Student: The target is a DUF4406 domain-containing protein from Marinifilaceae.

Target sequence: MKAKCYLSGPVSGRPSDMNAAQFAAAAIMAKDAFDVVNPTANISPDEEWAPAMIQCLQDLMGCEAILLLPGWIDSAGAKIERDFAERIGMRILKYEDLNPYLNECECDETLVYSGDYEACVMCGKVRKIETSKKAV

Starting antibody Fv, with the heavy (H:) and light (L:) chains each numbered sequentially: VH: QVQLKESGPGLVAPSQSLSITCTVSGFSLRRKSINWVRQPPGKGLEWLGMILFNGYTFYNSALKSRLSISKDNSKSQVFLKMNSLHTDDTARYYCARRFRRETGYWGQGTTLTVSS VL: DIQMTQSPASLSASVGETVTITCRASGNASVHLAWYQQKQGKSPQLLVYYVSNLEDGVPSRFSGSGSGTQYSLKINSLQPEDFGSYYCQHESSTQLTFGGGTKLEIK

Predicted starting complex, target first:
């Protein structure tokens, strides 16, 4: 039985599709080693911030590890989750702990998308997909 | 220079198992993902599955129970295995490197005939 | 999973003509649609990715368009090397689906 790993990263102030793509890419990266808990899959988009944060902390308490996604340092929610995980002695992971080839990423592994956003499974970076304007 | 080459048994009896090897060069399997696609004679392309750079796999949901994809990064080889072969599995089998959400580099393919 | 219905199944045309091949998705395919060319006896080759972006080396007489559930590949001023089979392809995060193909033959 694989250890449970909670995905922690930025959500507020970004399009919901951007969040969905980034978290789904991280889930695929971590699935080989962990039973992944993706909080963006469990929270209604209509949920108020504080009740959503409480639900996230409850989900985090059920895990053995937390994975900090790119951009977590700029997220109030992710910092709360990291601080809580640290306080209770949970294993704290970053993307480079799962992918030793992170510095070689060319962002060609954009396997995951939501709406107009795609994410690289190898490095966890997310970007808006652009289509050519000249191909009308 | 990116190259992919498939090799397999050519002819196999029904109910037996298939094993096809894709040997790659010009890139690392630790950093790139591989698709498997087949084409029955005179028919269209059918995706079989993929193996990601990290070893995770996805399969065509209609064929999932019969397929297994694995790889050996150090030998630059990807393996396709298919059990319980039918004559309908007669096709040309391709491996191809993923590029974003597309399949940009293809092997030449290898033909499998399933016949009594 | 999204299914792709490609039409026509076969098409005869003369050099210099303009042809359009269509692909209809069973659900919103978004921007994750590609087009491939397969010449007889050869492996498929990518022509168009993200609906409308031409792969490097593909002539500008090829163009892709569409959105939602309907997509098209247009080939202006057909050349002898354009005859062969064409496939649309959609990829979700877990499944890849090809259209049934269009065989483009010289008239």
């Amino acid at each position: 039985m694989k250890a449970k790993c909670y995905l922690s990263g930025p959500v507020s102030g970004r399009p919901s599709d951007m969040n969905a793509a980034q978290f789904a890419a991280a889930a695929i990266m971590a699935k080989d080693a962990f039973d992944v808990v993706n909080p963006t899959a469990n929270i209604s988009p209509d949920e108020e911030w504080a009740p959503a944060m409480i639900q996230c902390l409850q989900d985090l308490m059920g895990c053995e590890a937390i994975l900090l996604l790119p951009g977590w340092i700029d997220s109030a929610g992710a910092k709360i989750e990291r601080d809580f995980a640290e306080r209770i002695g949970m294993r704290i992971l970053k993307y480079e702990d799962l992918n030793p080839y992170l510095n070689e990423c060319e962002c060609d592994e954009t396997l995951v998308y939501s709406g107009d956003y795609e994410a690289c499974v190898m490095c966890g970076k997310v970007r808006k997909i652009e289509t050519s304007k000249k191909a009308v | 220079q990116v190259q992919l080459k498939e090799s397999g048994p050519g002819l196999v009896a029904p109910s037996q198992s298939l094993s096809i090897t894709c040997t790659v060069s010009g890139f690392s399997l630790r950093r790139k993902s591989i698709n498997w696609v087949r084409q029955p004679p005179g028919k269209g392309l059918e995706w079989l599955g993929m193996i990601l750079f990290n070893g995770y796999t996805f399969y065509n949901s209609a064929l999932k129970s019969r397929l297994s994809i694995s790889k050996d990064n150090s030998k630059s080889q990807v393996f396709l295995k298919m059990n319980s072969l039918h004559t309908d599995d007669t096709a040309r089998y391709y491996c191809a490197r993923r590029f974003r959400r597309e399949t940009g580099y293809w092997g030449q393919g290898t033909t499998l005939t399933v016949s009594s | 999973d999204i299914q792709m219905t490609q039409s026509p199944a076969s098409l005869s045309a003369s050099v210099g003509e303009t042809v359009t091949i269509t692909c209809r998705a069973s659900g919103n395919a978004s921007v994750h649609l590609a087009w491939y060319q397969q010449k007889q006896g050869k492996s498929p080759q990518l022509l168009v990715y993200y609906v409308s972006n031409l792969e490097d080396g593909v002539p500008s007489r090829f163009s892709g368009s569409g959105s939602g559930t309907q997509y098209s590949l247009k080939i202006n001023s057909l050349q002898p090397e354009d005859f062969g089979s064409y496939y649309c392809q959609h990829e979700s995060s877990t499944q890849l689906t090809f259209g049934g193909g269009t065989k483009l033959e010289i008239k």

Tutor: Every structure and binding effect we discuss is computed rather than measured.

Student: What does H:Phe58Met/H:Arg100Ile/L:Ser52Asp do?

Tutor: Predicted affinity is about unchanged. H:Met58 loses the phenylalanine's packing on target Ile28, and H:Ile100 loses a backbone hydrogen bond with target Asp108. L:Asp52 keeps its bond to the backbone of target Ser132 and adds another to that residue, while H:Arg98 gains one to target Thr110. Gains and losses may cancel, and the starting design remains the parent.

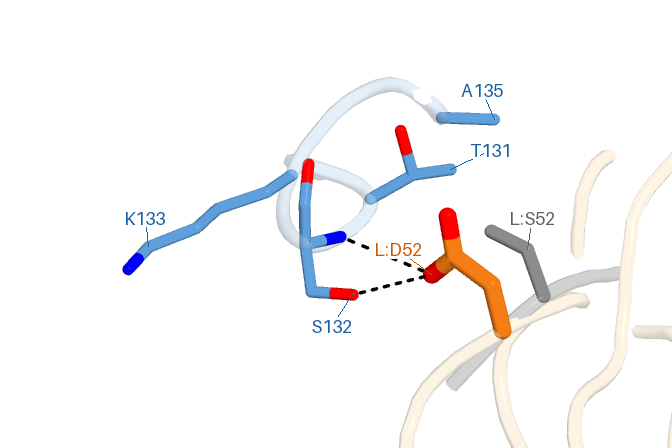
L:Ser52Asp beside target Ser132 and Lys133, with the old side chain gray, the new one orange and target residues blue. Here and below, any dashes link polar atoms that lie close in one sampled model; a bond that most other predictions lack is treated as absent in the text.

Student: And H:Asn54Asp/L:Ser92Asn/L:Ser93Asn?

Tutor: Predicted affinity decreases sharply, and the complex cannot be modelled reliably. All three original residues only graze the target, so their contacts explain little. H:Asp54 might be repelled by nearby target Asp32, or the larger asparagines might crowd the target strand around Tyr113.

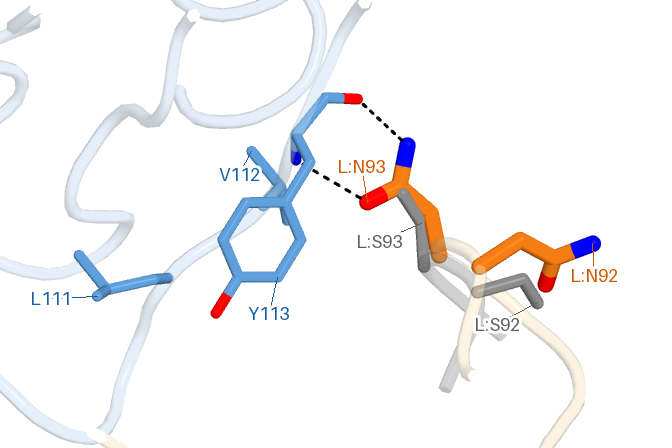
L:Ser92Asn and L:Ser93Asn near target Leu111, Val112 and Tyr113.

Student: How about H:Lys32Asn/H:Arg98Glu/L:Asn53His?

Tutor: This is expected to hurt badly, with no dependable binding mode. H:Lys32 forms salt bridges with target Glu106 and Asp108, which asparagine cannot do. H:Arg98 lies against target Leu111, and reversing its charge probably suits this acidic region poorly. L:Asn53 makes only faint contact to begin with.

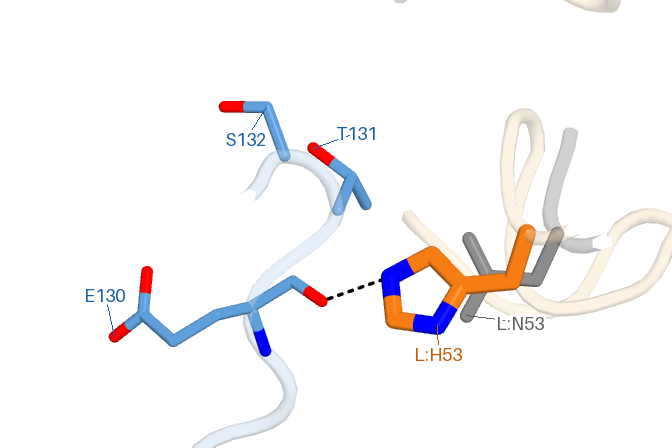
L:Asn53His near target Glu130, Thr131 and Ser132.

Student: What happens with H:Arg31Leu/H:Tyr56Gln/L:His32Tyr?

Tutor: Predicted affinity increases, and this mutant becomes the parent. H:Leu31 gives up a salt bridge with target Glu104 but packs against it and Met122. H:Gln56 trades the tyrosine's packing on target Lys31 for a hydrogen bond to the Ile28 backbone and contact with Asp32. L:Tyr32 still rests on target Tyr113, and its longer reach adds a hydrogen bond to Glu118. The new bonds may outweigh the lost bridge, though no single mutation can be credited.

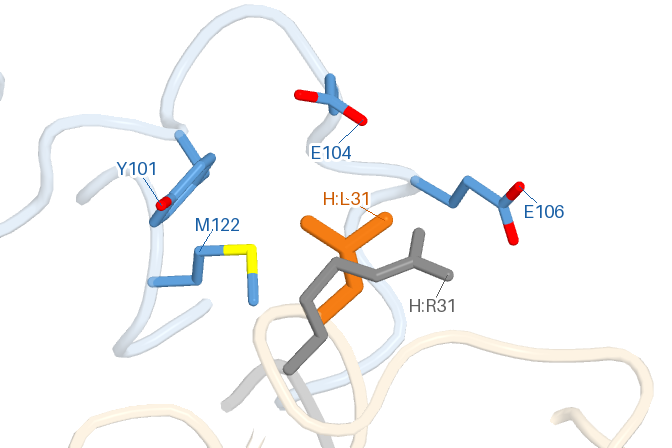
H:Arg31Leu among target Tyr101, Glu104, Glu106 and Met122.

Student: What about H:Leu31Tyr/H:Arg100Tyr/L:Ser30Ala?

Tutor: It is expected to hurt. H:Tyr31 adds packing on target Tyr101 and a hydrogen bond to Glu104. However, H:Tyr100 loses the arginine's bond to the target Thr110 backbone and its packing on Leu111, and L:Ala30 leaves target Tyr113. L:Tyr32 also loses its bond to target Glu118. These losses apparently outweigh the gains.

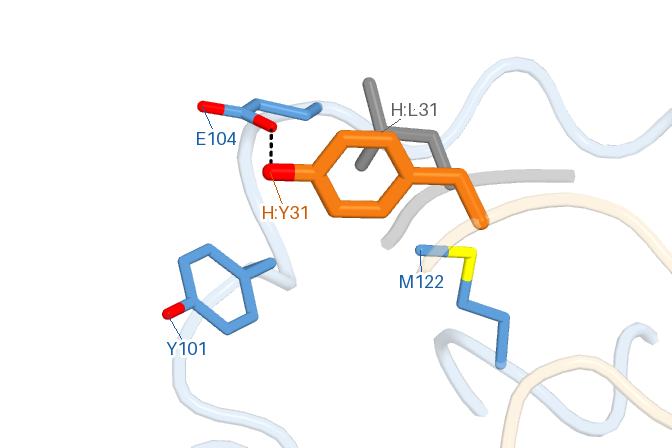
H:Leu31Tyr beside target Tyr101, Glu104 and Met122.

Student: How does H:Ser33Gly/H:Leu52Pro/L:Asn53Asp fare?

Tutor: Predicted affinity decreases steeply, leaving the binding geometry uncertain. H:Ser33 hydrogen-bonds to target Glu109 through both backbone and side chain, and glycine has no hydroxyl to offer. The other two positions make little contact, but proline could distort CDR-H2, and L:Asp53 would sit near target Glu130.

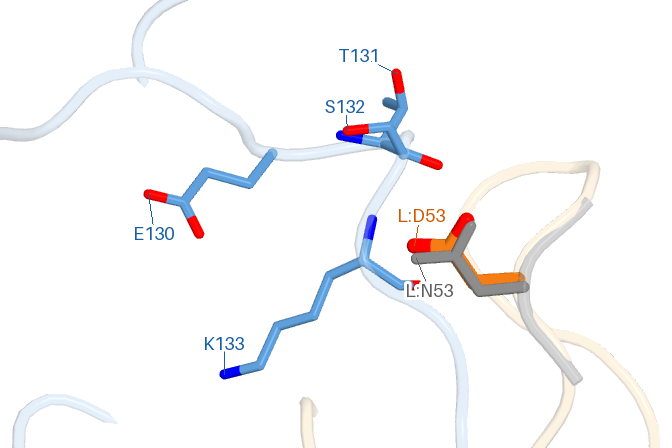
L:Asn53Asp, laid onto the parent's pose, near target Glu130, Thr131, Ser132 and Lys133.

Student: And H:Leu31Arg/H:Arg101Ser/L:Ser30Gly?

Tutor: Predicted affinity holds about steady, so the parent stays. H:Arg31 keeps the packing on target Glu104 and Met122 and adds a salt bridge with Glu106. H:Ser101 loses a salt bridge with target Glu118, but also removes a positive charge from beside target Arg127. L:Gly30 loses contact with target Tyr113. These trades seem to balance.

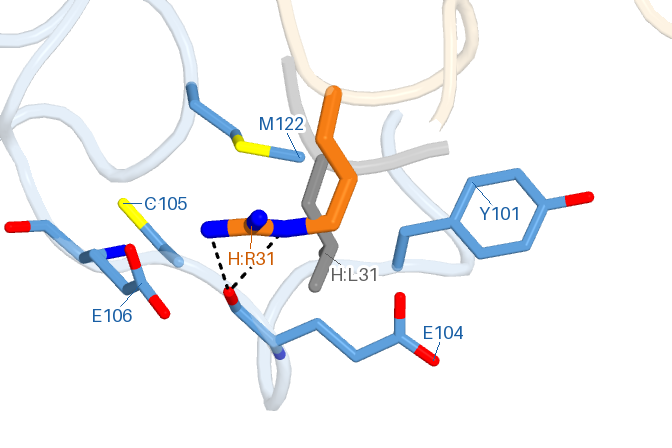
H:Leu31Arg near target Glu104, Glu106 and Met122.

Student: What comes of H:Leu52Ser/H:Arg100Gly/L:Ser30Ala?

Tutor: Predicted affinity decreases. H:52 is marginal with either side chain, but H:Gly100 gives up the arginine's contacts with target Thr110 and Leu111. L:Ala30 again leaves target Tyr113, and L:Tyr32 again loses its bond to target Glu118. The resemblance to the H:Tyr100 mutant suggests that these shared losses matter.

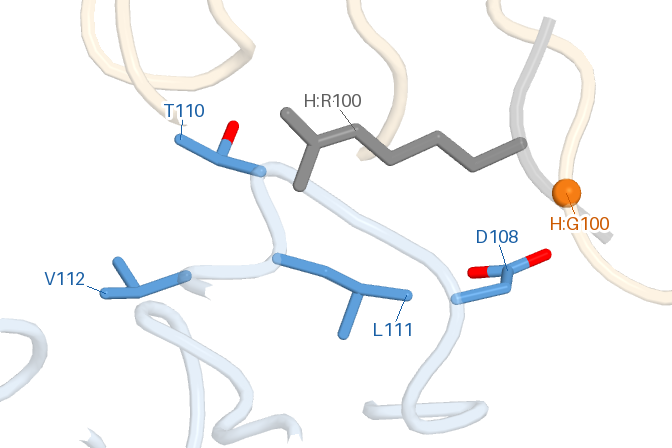
H:Arg100Gly near target Asp108, Thr110 and Leu111.

Student: What about H:Leu31Ile/H:Lys32Asn/L:Tyr50Lys?

Tutor: It is expected to hurt, and the antibody shifts on the target. H:Ile31 no longer packs on target Glu104 and Met122, H:Asn32 lacks both of the lysine's salt bridges, and L:Lys50 loses the tyrosine's hydrogen bond to target Glu118. A positive charge evidently needs the right placement, even near an acid.

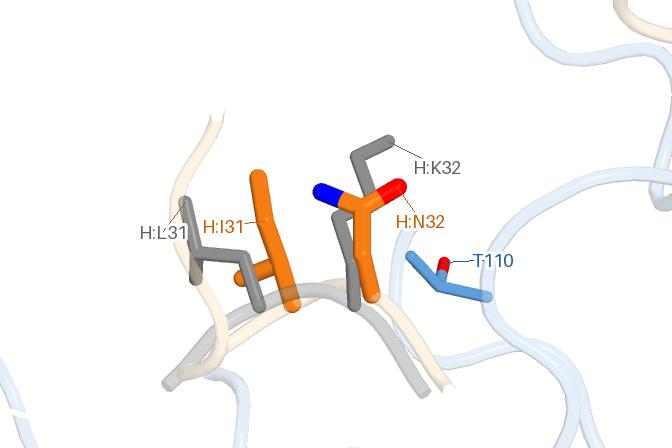
H:Leu31Ile and H:Lys32Asn near target Thr110, with the old binder laid onto the new pose.

Student: And L:Ser30His/L:Thr94Phe?

Tutor: Predicted affinity barely moves, and the parent is kept. L:His30 packs on target Gly115 instead of Tyr113, and L:Phe94 reaches target Ile28, where threonine had no stable contact. That gain may be offset by H:Leu31 leaving target Met122 and H:Gln56 leaving target Asp32.

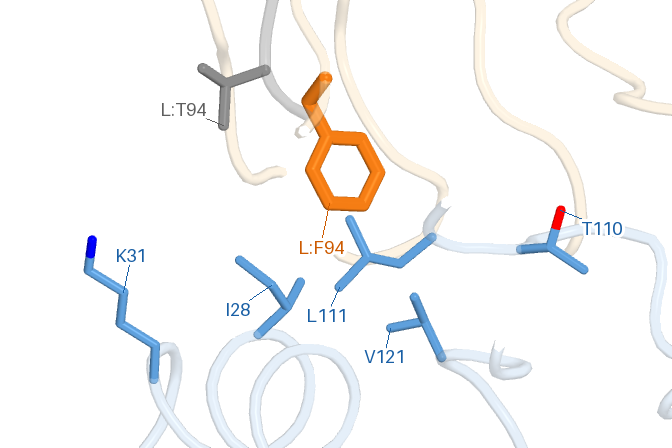
L:Thr94Phe near target Ile28, Leu111 and Val121.

Student: What does H:Phe53His/H:Phe58Val/H:Arg100Glu do?

Tutor: A large decrease in affinity is predicted, with no trustworthy model of the complex. H:Phe53 packs against target Met29, Glu109, Val121 and Met122, a mostly nonpolar site that probably suits histidine less. H:Glu100 also brings an acid close to target Asp108. H:Phe58 has little contact to lose in this parent.

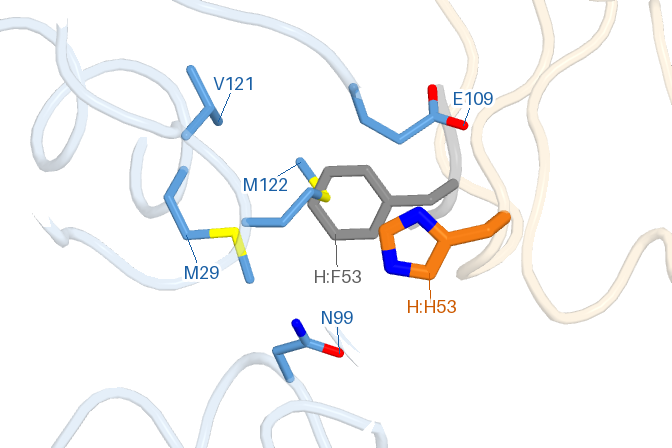
H:Phe53His among target Met29, Glu109, Val121 and Met122.

Student: How about H:Leu31Glu/H:Lys32Leu/L:Ser92Glu?

Tutor: This too is expected to hurt greatly, and its placement is unreliable. H:Glu31 would face target Glu104, while H:Leu32 cannot form salt bridges with target Glu106 and Asp108, so attraction plausibly turns to repulsion. L:Glu92 adds another acid where serine only brushes target Leu111.

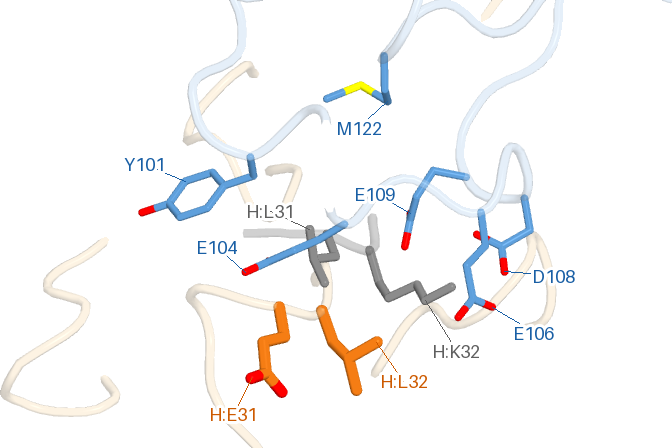
H:Leu31Glu and H:Lys32Leu facing target Glu104, Glu106 and Asp108.

Student: And H:Phe53Ile/H:Arg101Phe/L:Ser93Thr?

Tutor: Predicted affinity decreases. H:Ile53 keeps target Glu109 and Met122 but misses Met29 and Val121, suggesting that the site needs size and shape as well as hydrophobicity. H:Phe101 loses the salt bridge with target Glu118, and L:Thr93 loosens the serine's packing on target Val112.

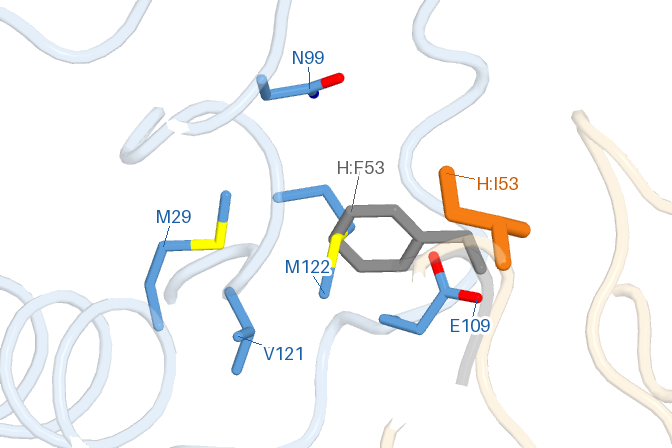
H:Phe53Ile among target Met29, Glu109, Val121 and Met122.

Student: What happens with H:Ser33Thr/H:Glu102Asp/L:Leu54Tyr?

Tutor: Little change in affinity is predicted, so the parent stands. H:Thr33 retains a hydroxyl and both hydrogen bonds to target Glu109. The shorter H:Asp102 withdraws from target Glu106 and Asp108, shedding packing along with a like-charge contact. L:54 stays peripheral, near target Lys134.

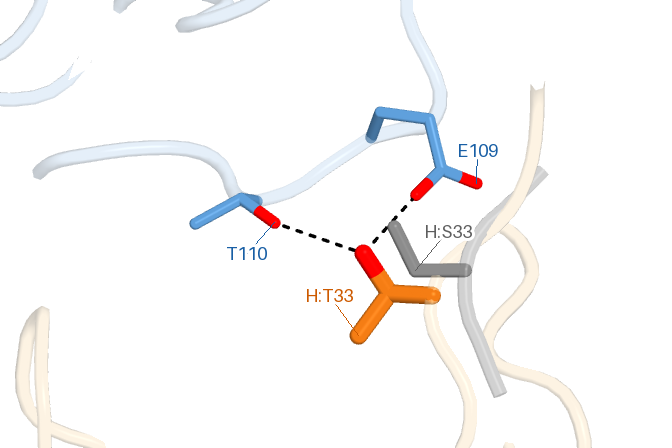
H:Ser33Thr beside target Glu109 and Thr110.

Student: How does L:Val31Ala/L:Glu91Gln/L:Thr94Phe fare?

Tutor: It is expected to help, and becomes the new parent. L:Ala31 loosens its contact with target Ile129, but neutral L:Gln91 packs on target Tyr113, which the glutamate did not engage. L:Phe94 now lies against target Ile28, Leu111, Val112 and Val121, a hydrophobic patch well suited to a ring. Elsewhere, L:Tyr32 swaps its bond to target Glu118 for one to the Gly115 backbone.

Student: Why does L:Phe94 behave differently than it did with L:His30?

Tutor: There it reached only target Ile28. The accompanying mutations may let CDR-L3 settle more closely, so the credit belongs to the combination.

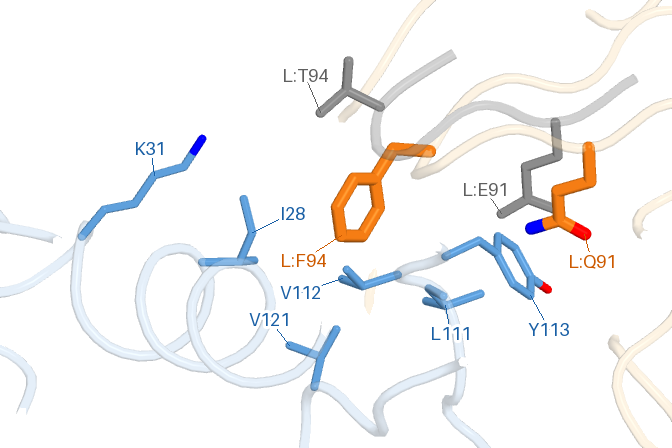
L:Thr94Phe and L:Glu91Gln against target Ile28, Leu111, Val112, Tyr113 and Val121.

Student: What about H:Gln56Leu/L:Ser30Ala/L:Phe94Tyr?

Tutor: Predicted affinity is much the same, and the parent is retained. H:Leu56 replaces the hydrogen bond to target Ile28 with packing. L:Tyr94 keeps target Ile28 and Val112 but loses Leu111 and Val121, and L:Ala30 has no firm contact to give up. New packing by L:Ala31 on target Ile129 and L:Asn53 on target Thr131 may compensate.

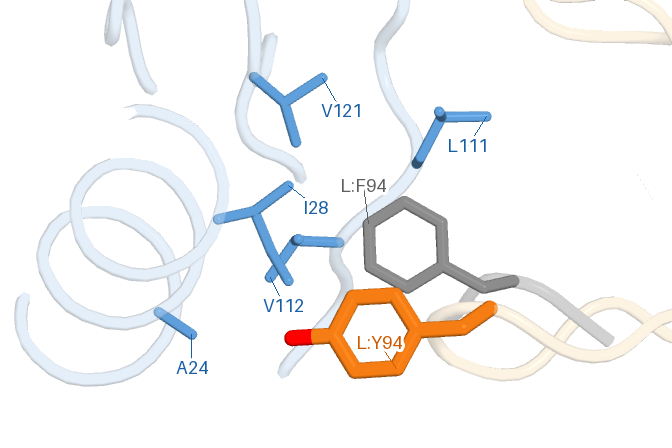
L:Phe94Tyr near target Ile28, Leu111, Val112 and Val121.

Student: And H:Arg101Ser/L:Tyr32His?

Tutor: Predicted affinity increases, and these mutations are carried forward. H:Ser101 gives up the salt bridge with target Glu118, escapes the like charge of Arg127 and makes a backbone hydrogen bond to Tyr113. L:His32, the starting residue, still packs on target Tyr113 and Ile129, though the tyrosine's bonds to the Ser114 and Gly115 backbone disappear. Smaller side chains may fit better around Tyr113. Since H:Ser101 also appeared in a mutant with no net change, any benefit may depend on its surroundings.

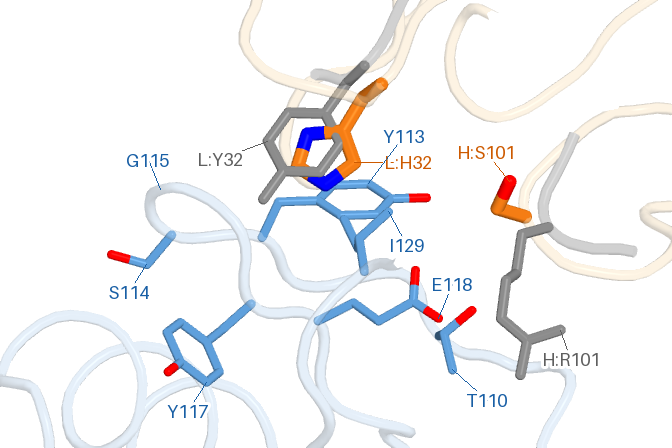
L:Tyr32His and H:Arg101Ser around target Tyr113, Gly115, Glu118 and Ile129.

Student: Which design is best overall?

Tutor: That one, with a confidently modelled interface and predicted binding far better than the start. It carries H:Arg31Leu/H:Tyr56Gln/H:Arg101Ser/L:Val31Ala/L:Glu91Gln/L:Thr94Phe.

Final sequence: VH: QVQLKESGPGLVAPSQSLSITCTVSGFSLRLKSINWVRQPPGKGLEWLGMILFNGQTFYNSALKSRLSISKDNSKSQVFLKMNSLHTDDTARYYCARRFRSETGYWGQGTTLTVSS VL: DIQMTQSPASLSASVGETVTITCRASGNASAHLAWYQQKQGKSPQLLVYYVSNLEDGVPSRFSGSGSGTQYSLKINSLQPEDFGSYYCQHQSSFQLTFGGGTKLEIK

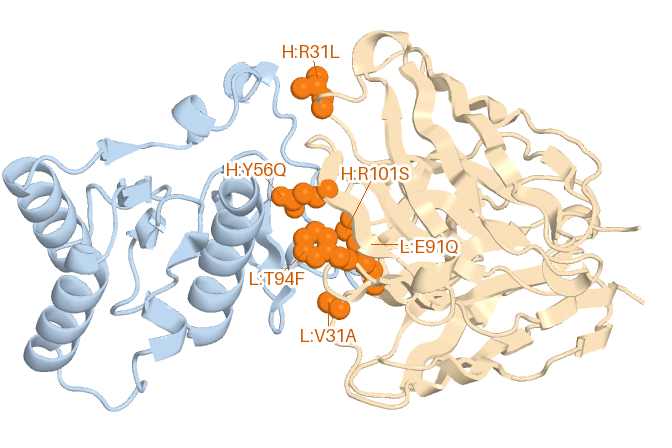
The final complex, with the target pale blue, the binder pale orange and side chains that differ from the start as orange spheres.

Student: So what does this target want from a binder?

Tutor: The predictions favor positive charge and hydrogen-bond donors along its acidic loop: H:Lys32 for target Glu106 and Asp108, serine or threonine at H:33 for target Glu109, and H:Arg98 for target Asp108 and Thr110. They favor large nonpolar rings at two neighboring sites, H:Phe53 on target Met29, Val121 and Met122, and L:Phe94 on target Ile28, Leu111, Val112 and Val121.

Around target Tyr113, they favor modestly sized polar residues: H:Ser101, L:His32, L:Gln91 and L:Ser93. Further hydrogen bonds come from H:Arg30 to target Tyr101, L:Tyr50 to target Glu118, and L:Ser52 and L:Asn53 to target Ser132. There seems to be some freedom at H:31, with leucine or arginine, and at H:56, with glutamine or leucine.

The predictions argue against replacing H:Lys32 or H:Phe53, stripping the hydroxyl from H:33, or adding acids near the target's own. Every mutant with a steep predicted decrease introduces an acid, although L:Asp52, beside target Ser132, appears tolerated. Because mutations come in groups, these preferences remain inferences about each position.